A surface that mixes aromatic and aliphatic side chains with lysines, acidic residues and exposed backbone poses a chemical problem: a binder has to cover the greasy parts without stripping polar groups of water and leaving them unpartnered. The site considered here, on the UPF0398 protein Lm4b_01906 from Listeria monocytogenes serotype 4b, was such a surface, and the binder was a nanobody.

Target sequence: MKSIAVTGYKNFELGIFKKDADEAVYIKETIKRHLLPLVEDGLEWVIISGQLGIELWAGDVVAELKADYPIKLAILEPFEKQSANWNEANQLWASEVLEKADYHAFITKRPYESPAQFAARDGFIIDNTDGALLVYDLEKEGSPKFFYDRAIQAKEQSNYYIDCIDFYALQEVVEDMNQTF

Starting nanobody: EVQLVESGGGLVQPGGSLRLSCAASGFTSWFLAMYWVRQAPGKGLEWVATITELFGKKYYVDSVKGRFTISRDNAKKSLYLQMNSLRAEDTAVYYCARPPESDADSDDFFDRFLYRGQGTLVTVSS

Modelled complex:
């Protein structure tokens, strides 16, 4: 596998407002644990769309991994000015992750006009990656549902790889990191 | 169609207590994070409290810490706000809110509390 999309919940879906909240440590560690085996097996590209929450945390994880691995980050935004109306801290977070990207493009080269631009992004990303890593629990529906449903169709039609990190997996990492010897 | 319905508001004296409830009808999805927000007369929306499913955290705006308690009953798909030691500045319409379900929804760009009920009025006055 040479390329993987990473997506998941937005931070406010999880009730997390700061990128450096305590919860973010466990989320980033879990993403890292799922990416590392793939990187060691030849993963070259992580693709995100730059949305708030899991995707920006994944961008931070990829940036950290670059110190030891030849992994690259691509940011494929659905439209121009995606972060323009986000609060100041979140705009800064997005810009910091963008500074670390090896490739940046817009799937539609215009500002937001309709939900069709998100669908175009999802279709393009799935068509141009070998698989997806999602932070998404099927029993706790949220914004990742739309990407997930489309990715499952691709898996049924091809060898598209899918890995879902649910709340149980996140809790296991919490317990592992807090283990007393 | 998902609907959020707030109840339990009313007129109360300063120092009094109220318990607000929020019920989801037509809602088949699991609640991830849920919110109480309020709007005082002539003011914008103010975040009051958050409860999360991931890691079970509760958060409050500083002005209500120690006085308000957010809770949820997952079996009943219900959210609660216990309000104690009420003050005149707590007078507002109170709403429960949930995050948007889809990033195809443009609401992320303007107002993260767009998905809220009709609210319940709390009036704190002598």

All structures and effects on binding were predicted by computer, and none was measured. Each variant was made from, and compared with, the best design so far, called the parent sequence. Numbering is sequential along each chain and follows no antibody scheme.

## Variant 1

The predicted affinity conferred by Asp103→Glu, in the binder's CDR3 loop, slightly exceeded that of the starting design. Aspartate had formed a salt bridge with target Arg121, whereas glutamate lay against target Lys10 and paired with its charge. The extra methylene probably helped the acid reach this partner. The change was carried forward.

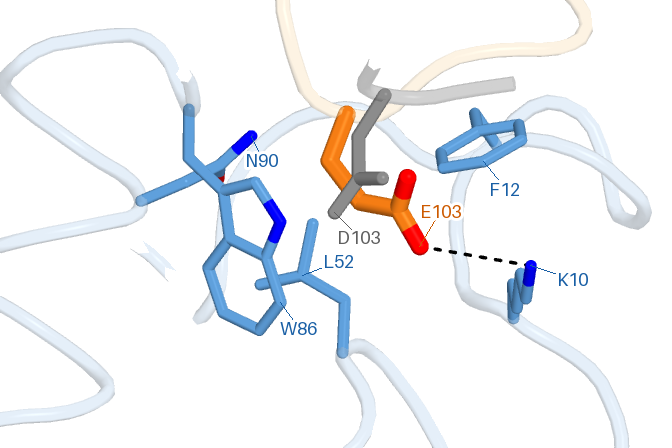
Asp103→Glu near target Lys10, Phe12 and Trp86, with the old side chain gray, the new one orange and target residues blue. In every panel, a dashed line is a polar contact in that particular model; the text counts only contacts that most of the models share.

## Variant 2

For Glu103→Ile/Ala104→Met, the predicted verdict was an impaired binder. The pose shifted, and isoleucine contacted target Lys10, Phe118 and Ser143 but could form no salt bridge. Methionine reached target Tyr112, Pro115 and Phe118, where alanine had lacked a steady partner. The added nonpolar contact apparently did not repay the lost charge pair.

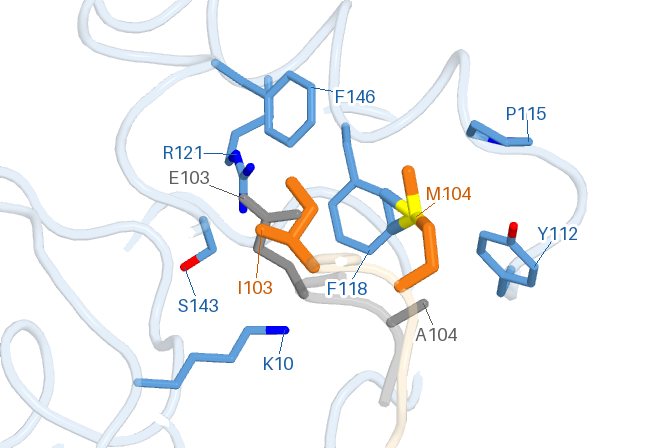
Glu103→Ile/Ala104→Met with target Lys10, Tyr112, Pro115 and Phe118.

## Variant 3

The binder bearing Phe55→Tyr/Asp105→Ser was predicted to outperform the parent sequence. In CDR2, tyrosine kept the ring's contacts with target Glu23, Tyr26, Leu170, Gln171 and Val174 and added a hydrogen bond to the Leu170 backbone. Serine replaced an unengaged aspartate, touching target Phe12 and bonding through its backbone to Lys10, although binder Glu103 lost its salt bridge. Either change could have supplied the gain, and both were kept.

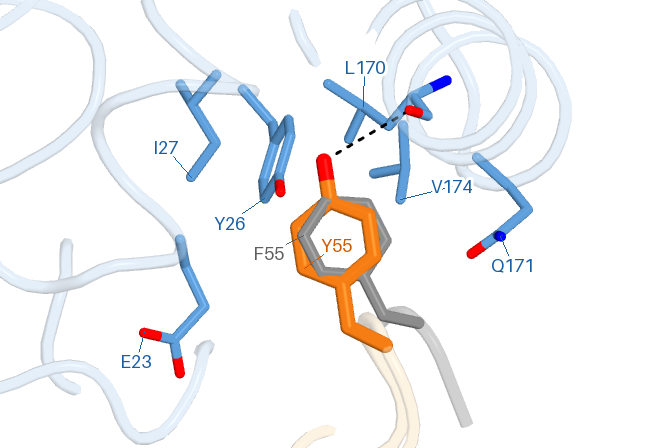
Phe55→Tyr with target Glu23, Tyr26, Leu170 and Val174.

## Variant 4

The computed affinity with Tyr55→Leu/Ala104→Ser trailed that of the parent sequence. Leucine picked up target Asp22 but gave up Leu170 and Gln171, including the hydrogen bond. Serine traded alanine's contacts with target Tyr112 and Phe118 for a backbone hydrogen bond to Lys10. Reduced packing at either position may have been the cost.

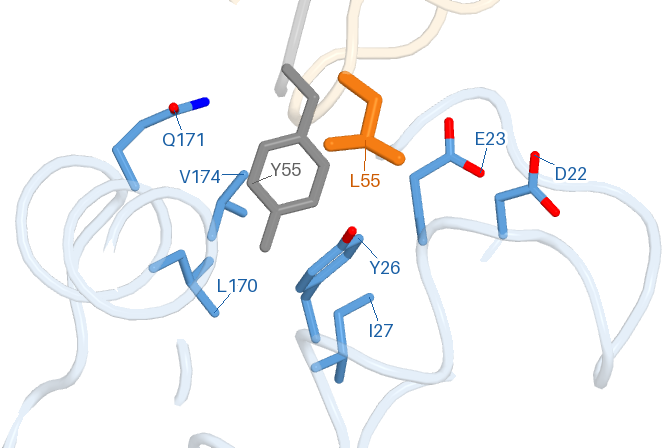
Tyr55→Leu with target Asp22, Tyr26, Leu170 and Val174.

## Variant 5

For Glu53→Ala/Tyr55→Leu/Ala104→Ser, the prediction was an improved binder. Glutamate had formed a salt bridge with target Lys140. Alanine instead settled against target Leu14, made a backbone-to-backbone hydrogen bond with it, and retained contact with Phe167. Binder Leu55 lay against target Glu23, Tyr26 and Val174, while binder Ser104 only grazed target Phe118.

Only Glu53→Ala distinguished this variant from the previous one, so it accounted for the reversal. A small side chain plausibly let the backbones approach, which was worth more than an exposed charge pair. All three changes were kept.

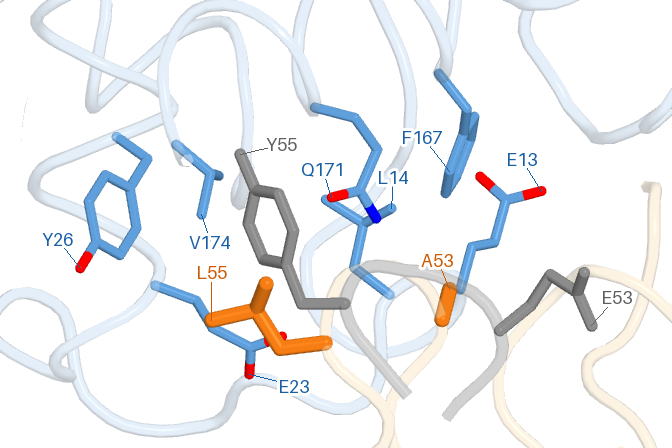
Glu53→Ala/Tyr55→Leu with target Leu14, Glu23, Tyr26 and Phe167.

## Variant 6

The binder bearing Leu32→Thr/Ser105→Pro was predicted to underperform the parent sequence by a wide margin. In CDR1, leucine had rested against target Tyr9, Glu13 and Phe167, whereas the shorter, more polar threonine merely brushed Glu13 and Glu141. Proline kept serine's contact with target Tyr112 and added Phe79, Phe118 and a backbone hydrogen bond to Trp86. Losing leucine therefore looked the likelier cause.

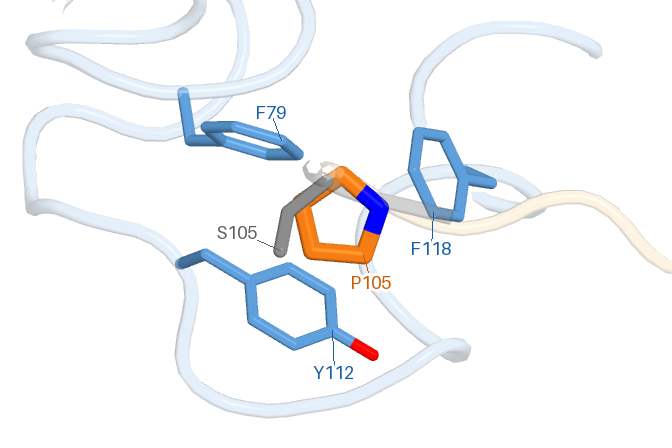
Ser105→Pro with target Phe79, Tyr112 and Phe118.

## Variant 7

The modelled affinity conferred by Glu101→Pro roughly equalled that of the parent sequence. Proline removed a negative charge near target Glu141 and gained a backbone hydrogen bond with Ser143. Neighbouring binder Pro100 lost contact with target Phe12, however, perhaps offsetting the benefit. The change was not kept.

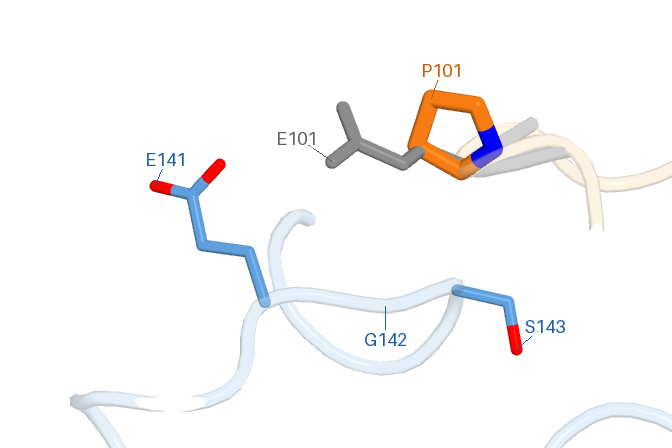
Glu101→Pro with target Glu141, Gly142 and Ser143.

## Variant 8

For Thr52→Ser/Ser102→Val, the computed verdict was a roughly equivalent binder. Serine preserved threonine's hydrogen bond to target Glu23 and its contact with Gly15, but no longer packed against Glu23. Valine turned a glancing contact with target Phe146 into a fuller one. These small effects may have cancelled, and neither change was kept.

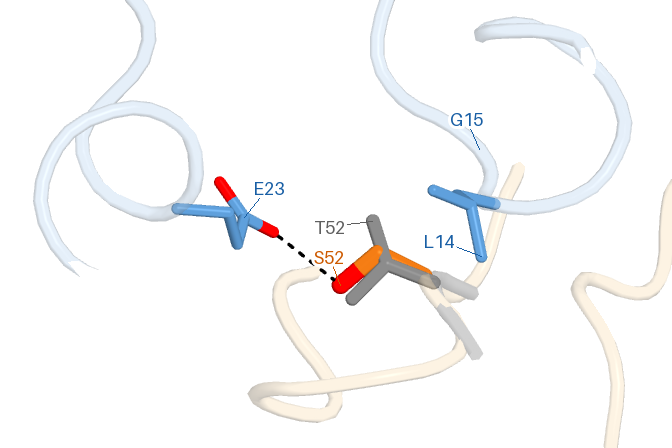
Thr52→Ser with target Leu14, Gly15 and Glu23.

## Variant 9

The binder bearing Ser105→Pro/Phe109→Ile/Phe110→Thr was predicted to perform like the parent sequence, which stayed in place. Proline again added target Phe79 and Trp86. Isoleucine covered target Phe12 and Phe17 as phenylalanine had, and neither residue at binder position 110 had a steady partner. The two rings seemed dispensable here, and proline tolerable.

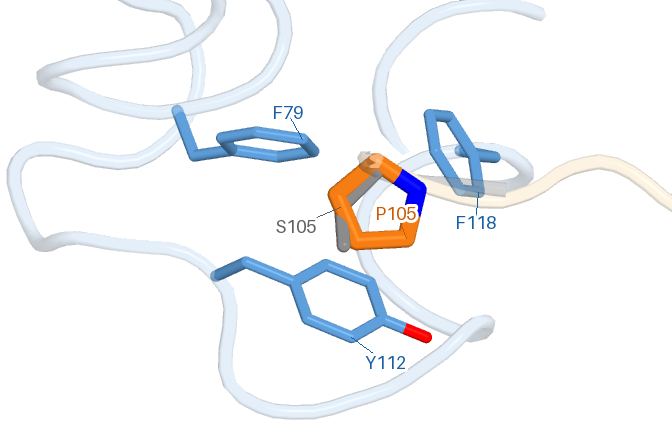
Ser105→Pro beside target Phe79, Tyr112 and Phe118.

## Variant 10

The expected affinity with Phe31→Gly/Lys57→Asn slightly exceeded that of the parent sequence. Glycine surrendered most of the ring's contact with target Lys140. Asparagine exchanged lysine's salt bridge to target Asp22 for a hydrogen bond to Glu23. A short amide may cost less to hold still than a flexible lysine, but the two changes were not separated. Both were carried forward.

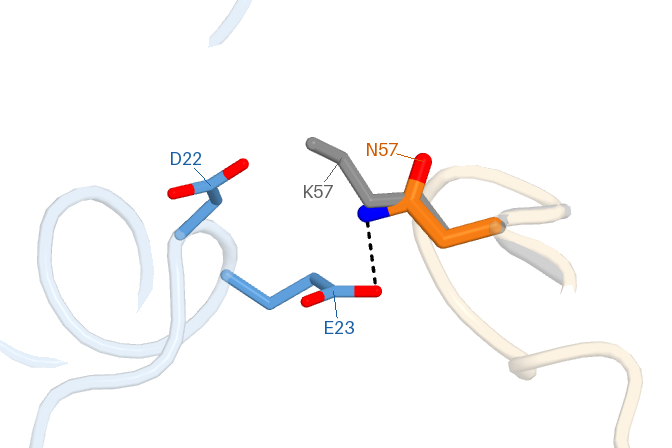
Lys57→Asn with target Asp22 and Glu23.

## Variant 11

For Tyr35→Phe/Thr50→Gln/Phe109→Tyr, the prediction was a severely impaired binder. Removing the hydroxyl at binder position 35 erased a hydrogen bond to the target Phe12 backbone. Glutamine bonded to the backbone of target Gly15, which threonine had scarcely reached, and binder residue 109 left target Phe17 to bond with Tyr112. The pose shifted, suggesting that the new bonds came at the expense of the overall fit.

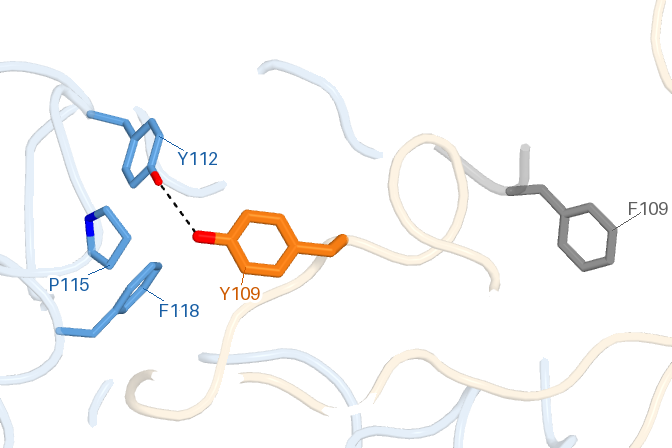
Phe109→Tyr with target Tyr112, Pro115 and Phe118.

## Variant 12

In the predictions, the binder bearing Leu32→Thr/Ser106→Thr fell far below the parent sequence. Binder Thr32 lost target Tyr9 and only skimmed Glu13, Lys140 and Phe167. Binder Thr106 gained target Phe79 and Tyr112 and a backbone hydrogen bond to Trp86, which serine had just grazed. Again, CDR3 gains apparently could not replace the leucine.

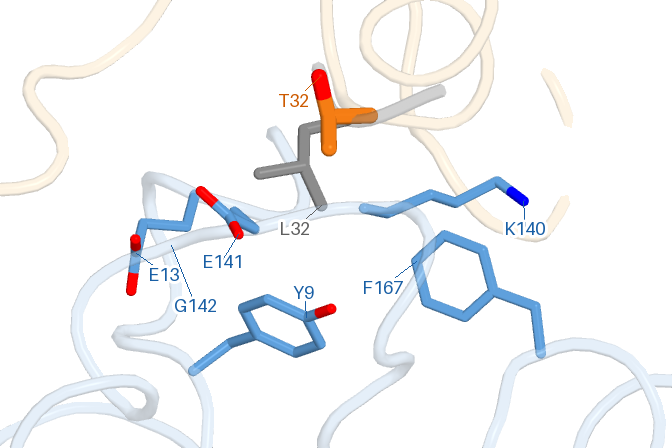
Leu32→Thr with target Tyr9, Glu13, Lys140 and Phe167.

## Variant 13

The computed affinity with Ser29→His/Gly31→Asp/Ala33→Tyr trailed far behind that of the parent sequence. Binder positions 29 and 31 had made only faint contacts; histidine now bonded to target Glu139, and aspartate found no steady partner. Tyrosine touched target Glu13, Leu14 and Lys140 but lost alanine's backbone-to-backbone hydrogen bond with Glu13. The pose moved, possibly because the ring wedged the backbones apart.

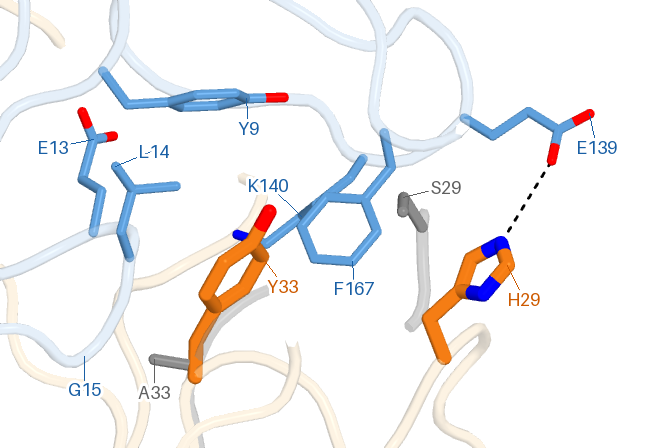
Ser29→His/Ala33→Tyr with target Glu13, Leu14, Glu139 and Lys140.

## Variant 14

For Thr52→Ser/Ser106→Thr, the modelled verdict was a slightly impaired binder. Serine again kept the hydrogen bond to target Glu23 with less packing, while the new threonine engaged target Trp86 and Tyr112. Binder Ser105 lost its own bond to Trp86, and binder Glu103 its regained salt bridge to target Lys10, which may have tipped the balance.

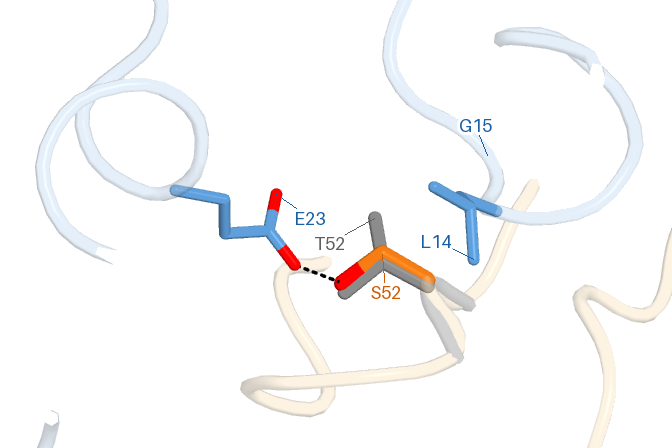
Thr52→Ser beside target Leu14, Gly15 and Glu23.

## Variant 15

The binder bearing Leu32→Thr/Ser102→Val was predicted to fare far worse than the parent sequence. Threonine lost leucine's contacts with target Tyr9 and Phe167. Valine offered no evident compensation, brushing only target Ser143 where serine had also brushed Phe146.

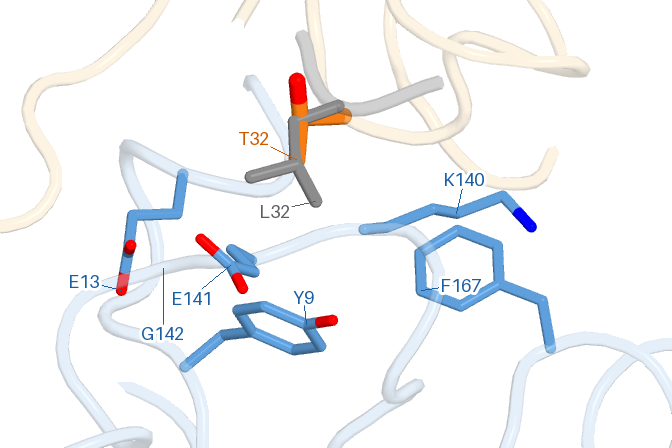
Leu32→Thr among target Tyr9, Lys140, Glu141 and Phe167.

## Variant 16

The predicted affinity conferred by Ser29→Phe/Asn57→Ser/Ser105→Pro trailed that of the parent sequence. Phenylalanine lost serine's faint contacts with target Lys140 and Glu141, while proline added target Phe118. Serine at binder position 57, probably too short, lost asparagine's hydrogen bond to target Glu23, one plausible source of the decline.

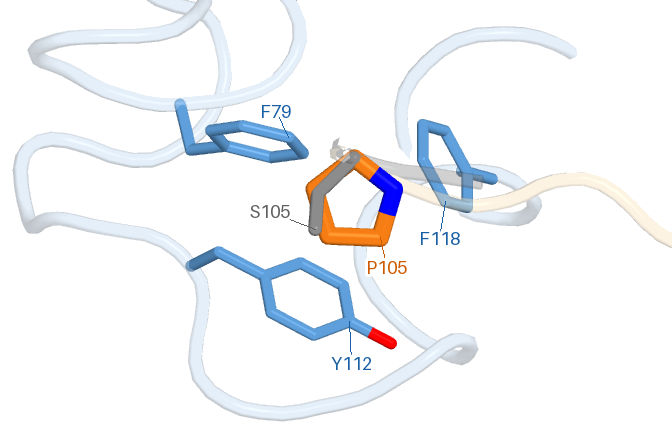
Ser105→Pro near target Phe79, Tyr112 and Phe118.

## Variant 17

For Glu103→Leu/Asp107→Leu, the calculation indicated an impaired binder. Binder Leu103 touched target Phe146 and escaped the like charge of Asp122, but forfeited salt bridges with Lys10 and Arg121. Binder Asp107 had packed against target Leu52 and Trp86 and hydrogen-bonded to Asn90 and the Asn87 backbone, whereas its replacement made only glancing contacts. Leucine resembles these acids in size but cannot supply their polar interactions, which likely explained the loss.

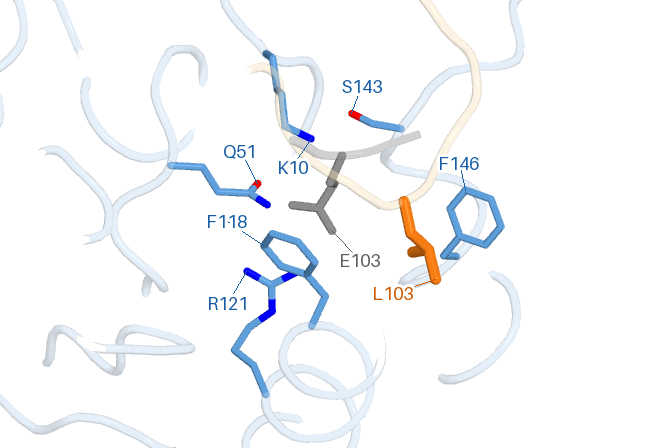
Glu103→Leu with target Lys10, Phe118, Arg121 and Phe146.

## Variant 18

The binder bearing Leu32→Thr alone was predicted to underperform the parent sequence. Contacts with target Tyr9 and Phe167 disappeared again, and binder Pro100 came away from target Phe12. This isolated the change as harmful, probably because threonine lacked the nonpolar reach to meet those rings. The drop was larger in the three paired variants, so their second changes may also have contributed.

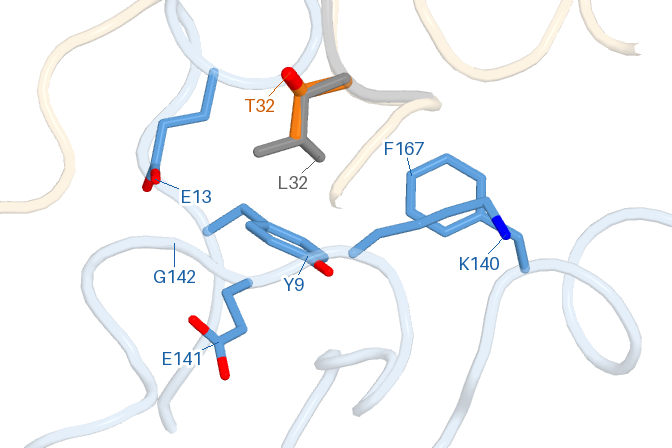
Leu32→Thr near target Tyr9, Glu13, Glu141 and Phe167.

## Variant 19

The expected affinity with Thr52→Leu/Glu101→Val/Ser105→Met fell far short of that of the parent sequence. Valine replaced the repulsion near target Glu141 with packing, and methionine kept serine's partners. Leucine lost threonine's hydrogen bond to target Glu23, and binder Ala33 and Ala53 lost their backbone bonds to target Glu13 and Leu14. Crowding at binder position 52 was a plausible, though unisolated, cause.

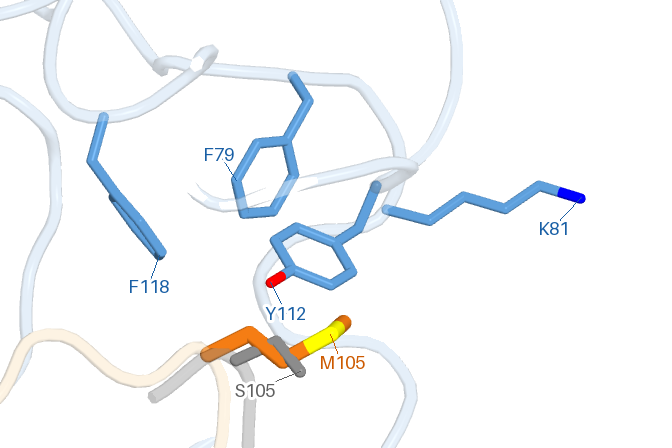
Ser105→Met with target Phe79, Lys81, Tyr112 and Phe118.

## The resulting design

Variant 10 was the best overall, with a confidently modelled interface and predicted binding far better than at the start. It carried Phe31→Gly/Glu53→Ala/Phe55→Leu/Lys57→Asn/Asp103→Glu/Ala104→Ser/Asp105→Ser.

Final nanobody: EVQLVESGGGLVQPGGSLRLSCAASGFTSWGLAMYWVRQAPGKGLEWVATITALLGNKYYVDSVKGRFTISRDNAKKSLYLQMNSLRAEDTAVYYCARPPESESSSDDFFDRFLYRGQGTLVTVSS

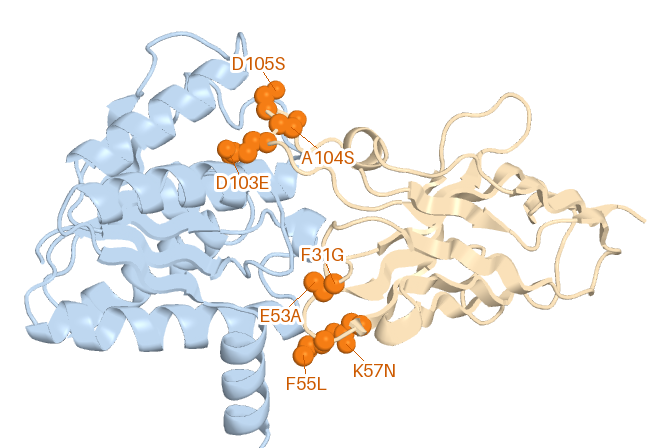
The final complex, with the target pale blue, the binder pale orange and side chains that differ from the start as orange spheres.

## What this target wanted

The predictions favored close backbone pairing with target Phe12, Glu13 and Leu14, supported by small residues at binder positions 33 and 53 and a tyrosine hydroxyl at 35. They favored binder Leu32 against target Tyr9 and Phe167, with nonpolar side chains at 54 and 55 covering target Tyr26, Leu170 and Val174. Compact hydrogen-bonding residues at binder positions 52 and 57 suited target Glu23. In CDR3, the preferred design placed Pro99 and Pro100 on target Phe12, a glutamate at 103 by target Lys10 and Arg121, and an aspartate at 107 by target Asn87 and Asn90.

The evidence was cleanest for binder Leu32, Ala53 and, modestly, Glu103, since the rest came from combined changes or contacts alone. The predictions argued against threonine at 32, bulk at 33, 52 or 53, and replacing paired polar groups with nonpolar ones. Extra contacts elsewhere did not make up for those losses.